# Tuning a minibinder for a Treponema protein

The target is a 4'-phosphopantetheinyl transferase domain-containing protein from Treponema.

Target sequence: MKKLYFNTHPDYTILRTKNGRPYFAHTDALFFNGSHTKNYCITVMAEKNIAVDIEECRPKHFQAIAEYAFTETEQKRLAQSAAIEKDFFFLWTIKEADIKLRDGNIFSIKDAVSINLLEAPVVAAIAYPHSIFSFYLTKISAQQTAHLVASIIIAGHDTDIEFVWNYIAEPYTRITVDPLFAYPVQRA

Starting binder sequence: SSRVRVTFFISPAEQSLVNPPPILLSKDDAERLIRDGDDDLSFDDTDVDLDGLDDDEPLILTATYRLGDDDVPVTAYIFEDDDDGNVILVLRRR

This is the structural model for those sequences.
């Protein structure tokens, strides 16, 4: 851990919560969170508490995972989805980000936020105090195709939010990605 | 109120230094780090002015990072964090 950070900069101290989430010890004005897949790493930063989770979309035995991680209602709605694989990873990454934002553990995943991906979430809007944004990335650079789902959860609701995506590679690329799912629904 | 910016840094996993968090520095500390280096990091081009950073593009520098007994060539991406004099430093293997 120490060999990956500058020890000569005391203003930059990383501490960890009880459940292992890293944070900046000397500021409450800047938040970050990370996630990784086999092929990609992501970090997000914002001036509000924020968590992120990413997954590479791939065939899986969704039923076994859903029985562990999802409620019966979520399982039924997933089974009715026209795009089961993508909707599975949206729901999964949303739940993982919610747990991370709340410094929870994996055993609480069924209790994590539940969003109906098939219908407008009027009741959920009243019950959930944070904002959710989910992204689907199919092209990261001119030569790189990917099938990534990324979900973030940001503290609060009434925020005008700008999303800035940086592909950190050689060459560096600024990419434009709009969310496919937003909660609460954004007004024009 | 004010707009909230959410900044994403996404990279290939093999170019990551074991998923390091971003490094937050004042511009003065960053210029000192770039000029003088430290035990773990030595920059190739040391004459930089961070007061002119672009809000939309990082400053990209080459450097060498000491990882154990190895000198690893890296690229340093320096992003402006806010209006008031901080930067975010992201390192990736070259």
């Amino acid at each position: 851990m120490k060999k990956l950070y500058f020890n000569t900069h005391p203003d930059y101290t990383i501490l960890r919560t009880k459940n292992g989430r890293p944070y900046f010890a000397h500021t409450d004005a800047l938040f970050f969170n990370g996630s990784h897949t086999k092929n990609y790493c992501i970090t997000v930063m914002a001036e509000k508490n924020i968590a992120v989770d990413i997954e590479e979309c791939r065939p899986k035995h969704f039923q076994a995972i859903a029985e562990y991680a999802f409620t019966e209602t979520e399982q039924k709605r997933l089974a009715q989805s026209a795009a089961i694989e993508k909707d599975f990873f949206f729901l999964w990454t949303i739940k993982e980000a919610d747990i991370k934002l709340r410094d929870g553990n994996i055993f609480s995943i069924k209790d994590a936020v539940s969003i109906n991906l098939l219908e407008a979430p009027v009741v959920a809007a009243i019950a959930y105090p944070h904002s959710i944004f989910s992204f689907y990335l199919t092209k990261i650079s001119a030569q790189q195709t990917a099938h990534l789902v990324a979900s973030i959860i940001i503290a609060g609701h009434d925020t005008d939010i700008e999303f800035v995506w940086n592909y950190i590679a050689e060459p560096y690329t600024r990419i434009t990605v709009d969310p496919l799912f937003a909660y609460p629904v954004q007004r024009a | 109120s004010s707009r909230v910016r959410v900044t994403f840094f996404i990279s290939p996993a093999e170019q990551s230094l074991v998923n390091p968090p971003p490094i937050l520095l004042s511009k003065d500390d960053a210029e000192r780090l770039i000029r003088d280096g430290d035990d773990d990091l030595s920059f190739d081009d040391t004459d930089v002015d961070l007061d002119g950073l672009d809000d939309d593009e990082p400053l990209i520098l080459t450097a060498t990072y000491r990882l154990g007994d190895d000198d690893v060539p890296v690229t340093a991406y320096i992003f402006e964090d806010d209006d008031d004099g901080n930067v975010i430093l992201v390192l990736r293997r070259r």

All structures and binding effects described here are computed predictions, not measurements.

## Round 1: Phe9Ser

With the starting binder as the reference, what happens to binding if we introduce Phe9Ser?

Prediction: Binding decreases sharply. Phe9 sits in the binder's first strand, where its backbone hydrogen-bonds with target Thr43 and its ring lies against target Thr43, Met45, Asn166 and Ile168. The serine variant cannot be placed reliably on the target, so its contacts are unknown. A small polar side chain probably leaves this partly hydrophobic patch unfilled. The reference keeps Phe9.

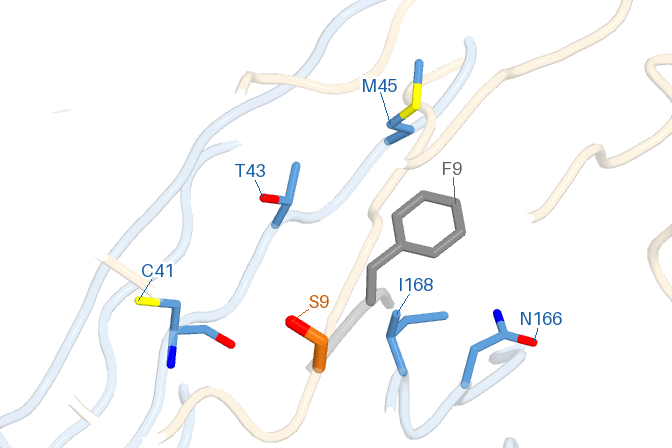
Phe9Ser overlaid on the reference pose, with the old side chain in gray, the new one in orange, and target Cys41, Thr43, Met45, Asn166 and Ile168 in blue. Only one of the repeated predictions is pictured each time, with dashes for its possible hydrogen bonds; the text goes by what most predictions agree on, which may be fewer bonds.

## Round 2: Arg5Thr

For binding to the target, is Arg5Thr an upgrade or a downgrade?

Prediction: A large downgrade. Arg5, also in the first strand, forms a salt bridge with target Glu162 and rests against target Val164. With threonine, no dependable bound arrangement emerges. A short, neutral side chain cannot make that salt bridge, which may account for the loss. Arg5 stays.

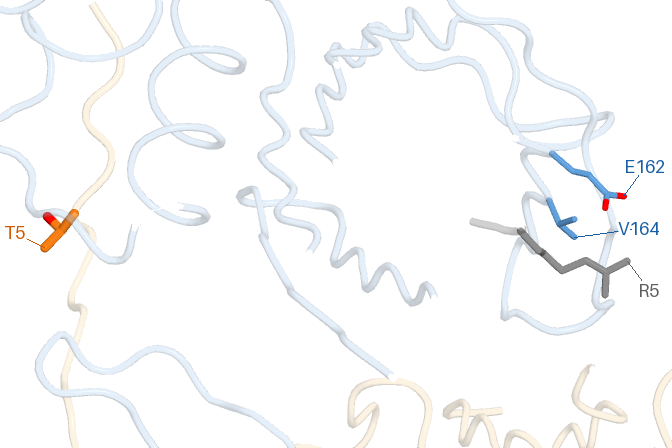
Arg5Thr overlaid on the reference pose, beside target Glu162 and Val164.

## Round 3: Phe9Thr

How does Phe9Thr alter the interaction between binder and target?

Prediction: The interaction is greatly diminished. Of the four target residues that phenylalanine covers, threonine keeps only Ile168, and its backbone pairs with target Cys41 instead of Thr43. Binder Arg5 loses its salt bridge, while binder Ser11 and Pro12 lose their packing against target Ile168 and Tyr167, respectively. This suggests that the strand slips without a bulky side chain to anchor it. The mutation is dropped.

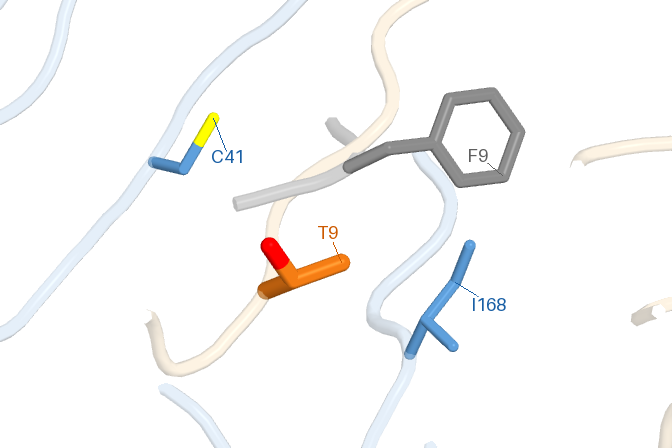
Phe9Thr near target Cys41 and Ile168, with the reference binder overlaid on the variant's pose.

## Round 4: Phe9Leu

Suppose we introduce Phe9Leu. What happens to binding?

Prediction: Binding stays about the same. Leucine preserves the backbone bond to target Thr43 and covers the same patch of Thr43, Met45, Asn166 and Ile168. Binder Thr7 also gains packing against target Met45, and binder Ile88 against target Leu30. Taken with serine and threonine, this implies that position 9 needs hydrophobic bulk but can do without an aromatic ring. The reference is unchanged.

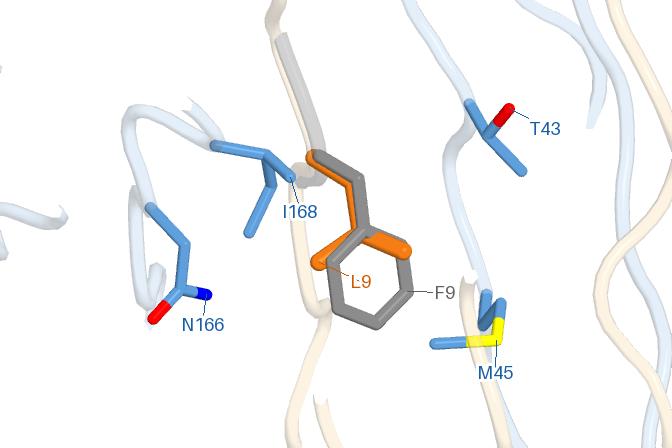
Phe9Leu among target Thr43, Met45, Asn166 and Ile168.

## Round 5: Ala13Pro

Is the Ala13Pro variant a step up or a step down for binding?

Prediction: Probably a step down. Ala13, in the loop after the first strand, touches target Asn39 and Tyr40 and shares a backbone hydrogen bond with Asn39. Proline retains only the packing against Asn39. It has no amide hydrogen and restricts the backbone, and either property could cost that bond. The binder's hydrogen bonds to target Glu170 and Arg174 also disappear. Ala13 is retained.

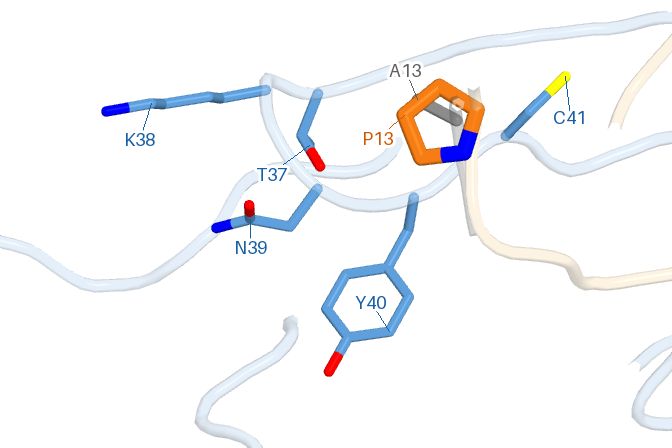
Ala13Pro alongside the target stretch from Thr37 to Cys41.

## Round 6: Ser2Lys

What does Ser2Lys do to the interaction?

Prediction: It leaves the interaction essentially unaltered. Near the binder's N-terminus, Ser2 only grazes target Asp160, whereas lysine forms a salt bridge with target Glu47. Meanwhile, binder Leu33 and Leu41 lose contact with target Phe6. A charge pair at a chain end may be worth little in competition with water, or those losses may offset it. The reference keeps serine.

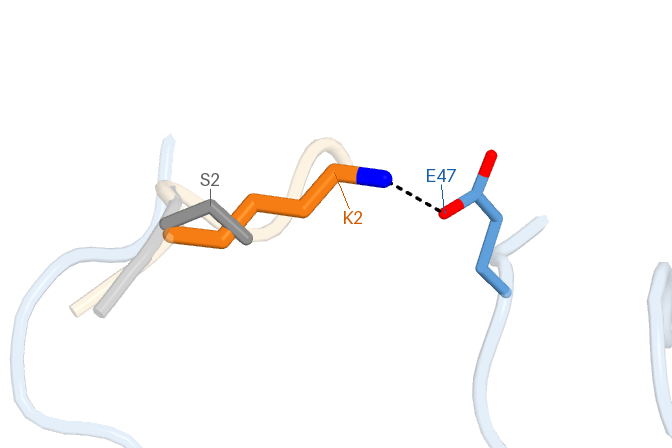
Ser2Lys with target Glu47.

## Round 7: Pro22Met

If the binder takes on Pro22Met, what happens to binding?

Prediction: Binding holds roughly steady. Both side chains at this loop position lie against target Phe32, Thr43 and Met45. Nearby contacts are reshuffled, with binder Pro20 reaching target Phe32 as binder Pro21 leaves target Ile14 and Phe32. Either nonpolar residue seems adequate for this surface, and the mutation is not carried forward.

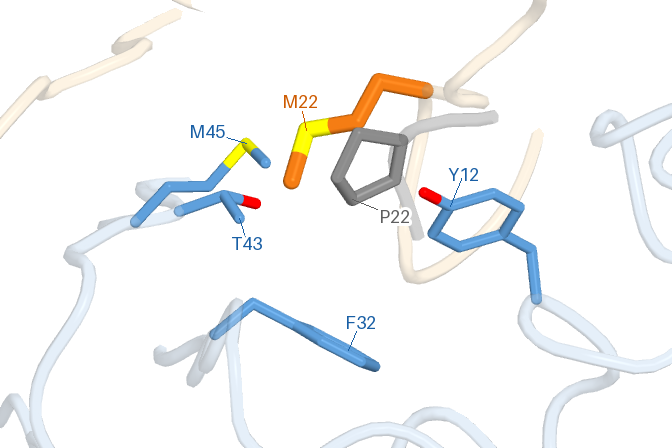
Pro22Met near target Tyr12, Phe32, Thr43 and Met45.

## Round 8: Leu89Phe

Does Leu89Phe upgrade or downgrade binding?

Prediction: Neither; it is a sideways move. Leu89, in the binder's sixth strand, touches target Phe6. Phenylalanine makes no consistent contact with the target, although neighboring binder Val90 now meets target Ile168. An aromatic residue placed near another need not stack with it, and the original contact appears dispensable. Leu89 remains.

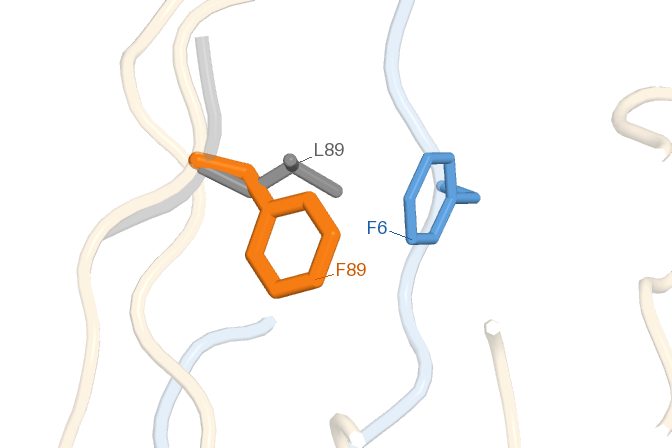
Leu89Phe with target Phe6.

## Round 9: Ser16Val

What happens to binding when we introduce Ser16Val?

Prediction: Binding increases. Ser16, in a binder loop, barely reaches target Cys41, while valine settles against it. Cysteine is fairly hydrophobic, so valine's methyl groups plausibly suit it better than a hydroxyl does. Two other additions may contribute: binder Ser11 hydrogen-bonds to the backbone of target Ile168, and binder Asp56 forms a salt bridge with target Arg174. This variant becomes the reference.

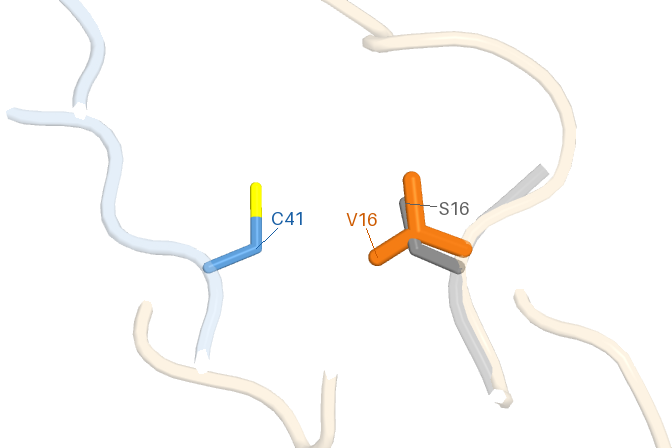
Ser16Val beside target Cys41.

## Round 10: Ser1Pro

Against the reference carrying Val16, is Ser1Pro an upgrade or a downgrade?

Prediction: Neither, as binding is about the same. The binder's first residue brushes target Asp158 as serine and has no lasting partner as proline. Binder Leu41 also loses touch with target Phe6. The chain tip seems too loosely engaged for this swap to matter, and Ser1 stays.

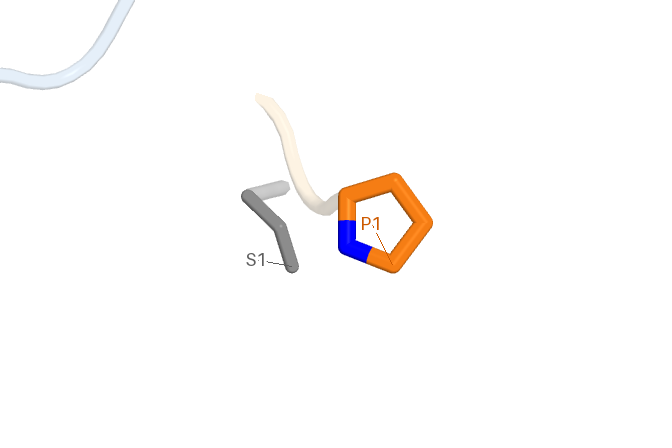
Ser1Pro, with no target residue close enough to show.

## Round 11: Pro12Val

How does Pro12Val change the binder's interaction with the target?

Prediction: The interaction is diminished. Pro12 ends the first strand, nestled against target Tyr167 and Ala169. Valine makes only glancing contact with target Asn39, Tyr40 and Tyr167, and binder Ser11 loses its hydrogen bond to target Ile168. Both residues are nonpolar and similar in size, so proline's ring shape and backbone constraint are the likely advantage. The reference keeps Pro12.

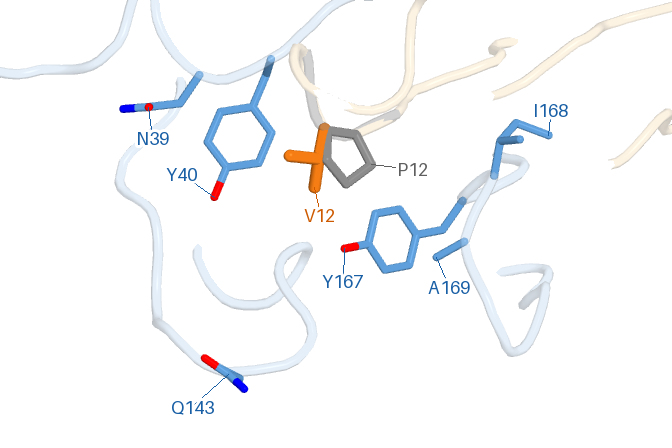
Pro12Val among target residues including Asn39, Tyr40, Tyr167, Ile168 and Ala169.

## Round 12: Asp81Ala

Suppose the next mutation is Asp81Ala. How does binding respond?

Prediction: Binding increases. Asp81, in a binder loop, has no stable target contact, and alanine only skims target Leu30. Elsewhere, binder Ile60 and Val90 gain packing against target Tyr172 and Ile168, respectively, though binder Arg5 comes close to the similarly charged target Arg174. Removing a charge near a hydrophobic surface may help, but the direct contacts do not explain the gain. Ala81 joins Val16 in the reference.

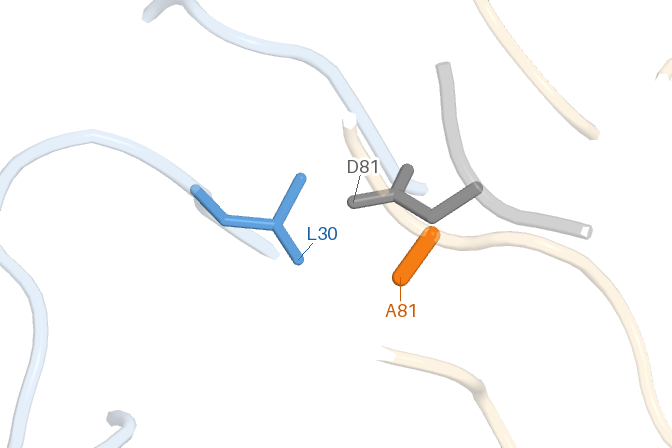
Asp81Ala near target Leu30.

## Round 13: Arg3Val

For binding, is Arg3Val a gain or a loss?

Prediction: Neither; the two designs are about level. Just before the binder's first strand, Arg3 lies against target Asp160 and Glu162 and forms a salt bridge with Asp160. Valine keeps both packing contacts while giving up the charge pair. Charge therefore appears optional here, in contrast to what round 2 suggests for position 5. The reference is unchanged.

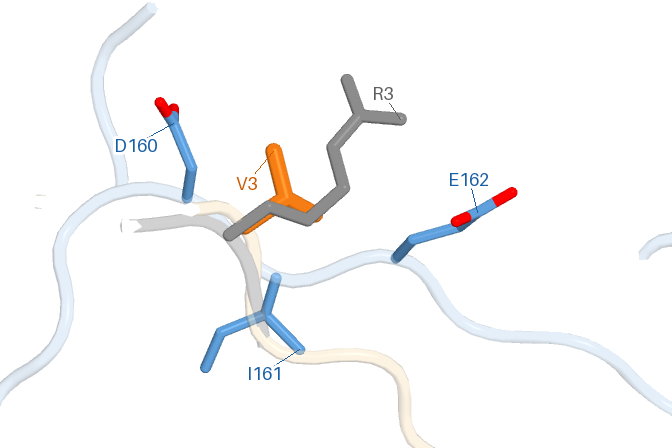
Arg3Val alongside target Asp160, Ile161 and Glu162.

## Round 14: Leu25Val

What effect does Leu25Val have on the interaction?

Prediction: The interaction is largely unaltered. In the reference, Leu25 of the second strand contacts target Tyr12, and valine touches both Tyr12 and Phe6. Target Ile168 gains packing from binder Ser11 but loses it from binder Val90. The position seems to accept either aliphatic side chain, and Leu25 is retained.

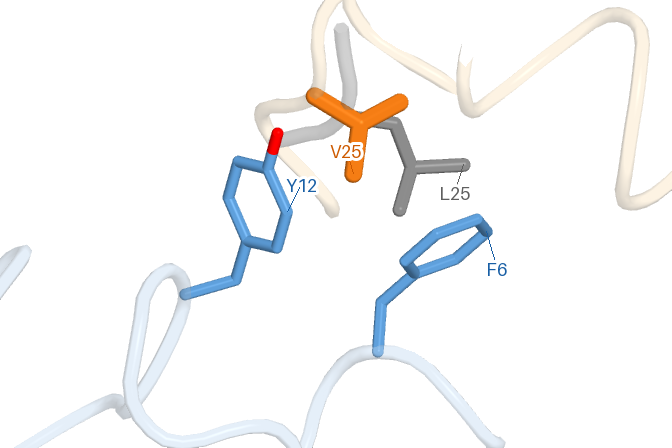
Leu25Val with target Phe6 and Tyr12.

## Round 15: Ser11Met

If we introduce Ser11Met, what happens to binding?

Prediction: Binding increases. Ser11, in the first strand, pairs through its backbone with target Cys41 and also hydrogen-bonds to the backbone of target Ile168. Methionine keeps the pairing and exchanges the other bond for packing against Ile168. Burying that nonpolar surface may be worth more than a hydrogen bond that water could also supply.

Other contacts shift too. Binder Phe8 reaches target Ile42 and binder Pro20 meets target Ile14 and Pro22, while binder Gln15 and Pro21 lose contacts. Met11 is carried into the reference.

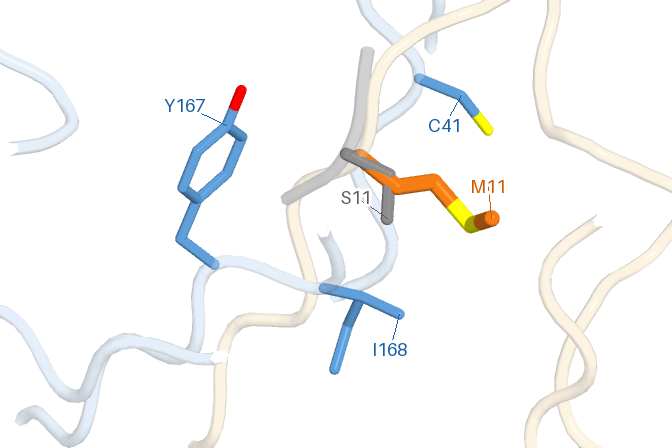
Ser11Met beside target Cys41, Tyr167 and Ile168.

## Round 16: Val6Ile

Is Val6Ile an upgrade or a downgrade for binding?

Prediction: Neither; it is a sideways move. Val6, in the first strand, rests against target Ile50 and Phe163 and makes backbone bonds with target Glu162 and Val164. Isoleucine keeps all of these and also reaches target Ile152, Ile154 and Ile161, but binder Phe8 loses contact with target Ile42. Valine may already fill the site well enough that extra bulk merely redistributes the packing. Val6 stays.

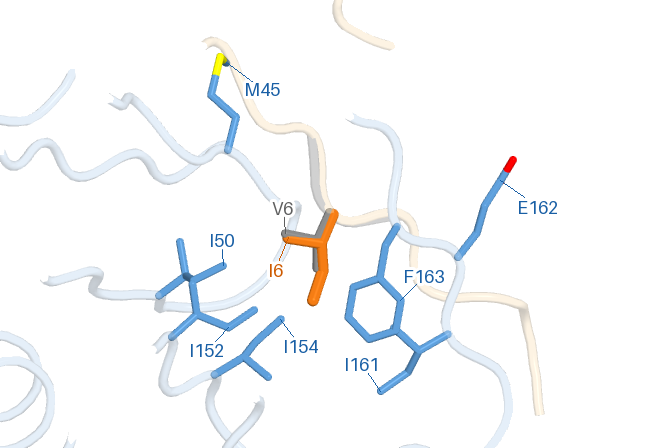
Val6Ile among target residues including Ile50, Ile152, Ile154, Ile161 and Phe163.

## The resulting design

The best design overall combines Ser16Val, Asp81Ala and Ser11Met. It is predicted to bind far better than the starting binder, and its interface is modelled with confidence.

Final binder sequence: SSRVRVTFFIMPAEQVLVNPPPILLSKDDAERLIRDGDDDLSFDDTDVDLDGLDDDEPLILTATYRLGDDDVPVTAYIFEADDDGNVILVLRRR

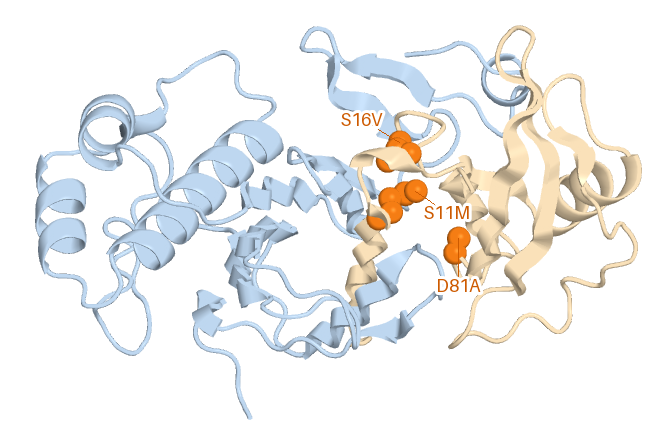
The whole final complex, with the target in pale blue, the binder in pale orange, and the side chains changed by Ser11Met, Ser16Val and Asp81Ala as orange spheres.

## What this target wants from a binder

The predictions favor a binder whose residues 4 to 13 make backbone hydrogen bonds with two target segments, Asn39 to Met45 and Asp160 to Ile168. Along this stretch, they favor arginine at position 5 opposite target Glu162, valine or isoleucine at 6, and a bulky hydrophobic residue such as phenylalanine or leucine at 9. Methionine is preferred at 11, proline at 12, and probably alanine over proline at 13. Binder Phe8 occupies a hydrophobic pocket that includes target Phe135, Phe163 and Trp165, although no round tests it.

In the binder's loops, the predictions prefer small nonpolar side chains: valine at 16 against target Cys41, and alanine over aspartate at 81 near target Leu30. They argue against a small polar residue at 9, threonine at 5 and valine at 12. Mutations at binder positions 1 to 3, 22, 25 and 89 make little predicted difference, even when they add a contact or a salt bridge.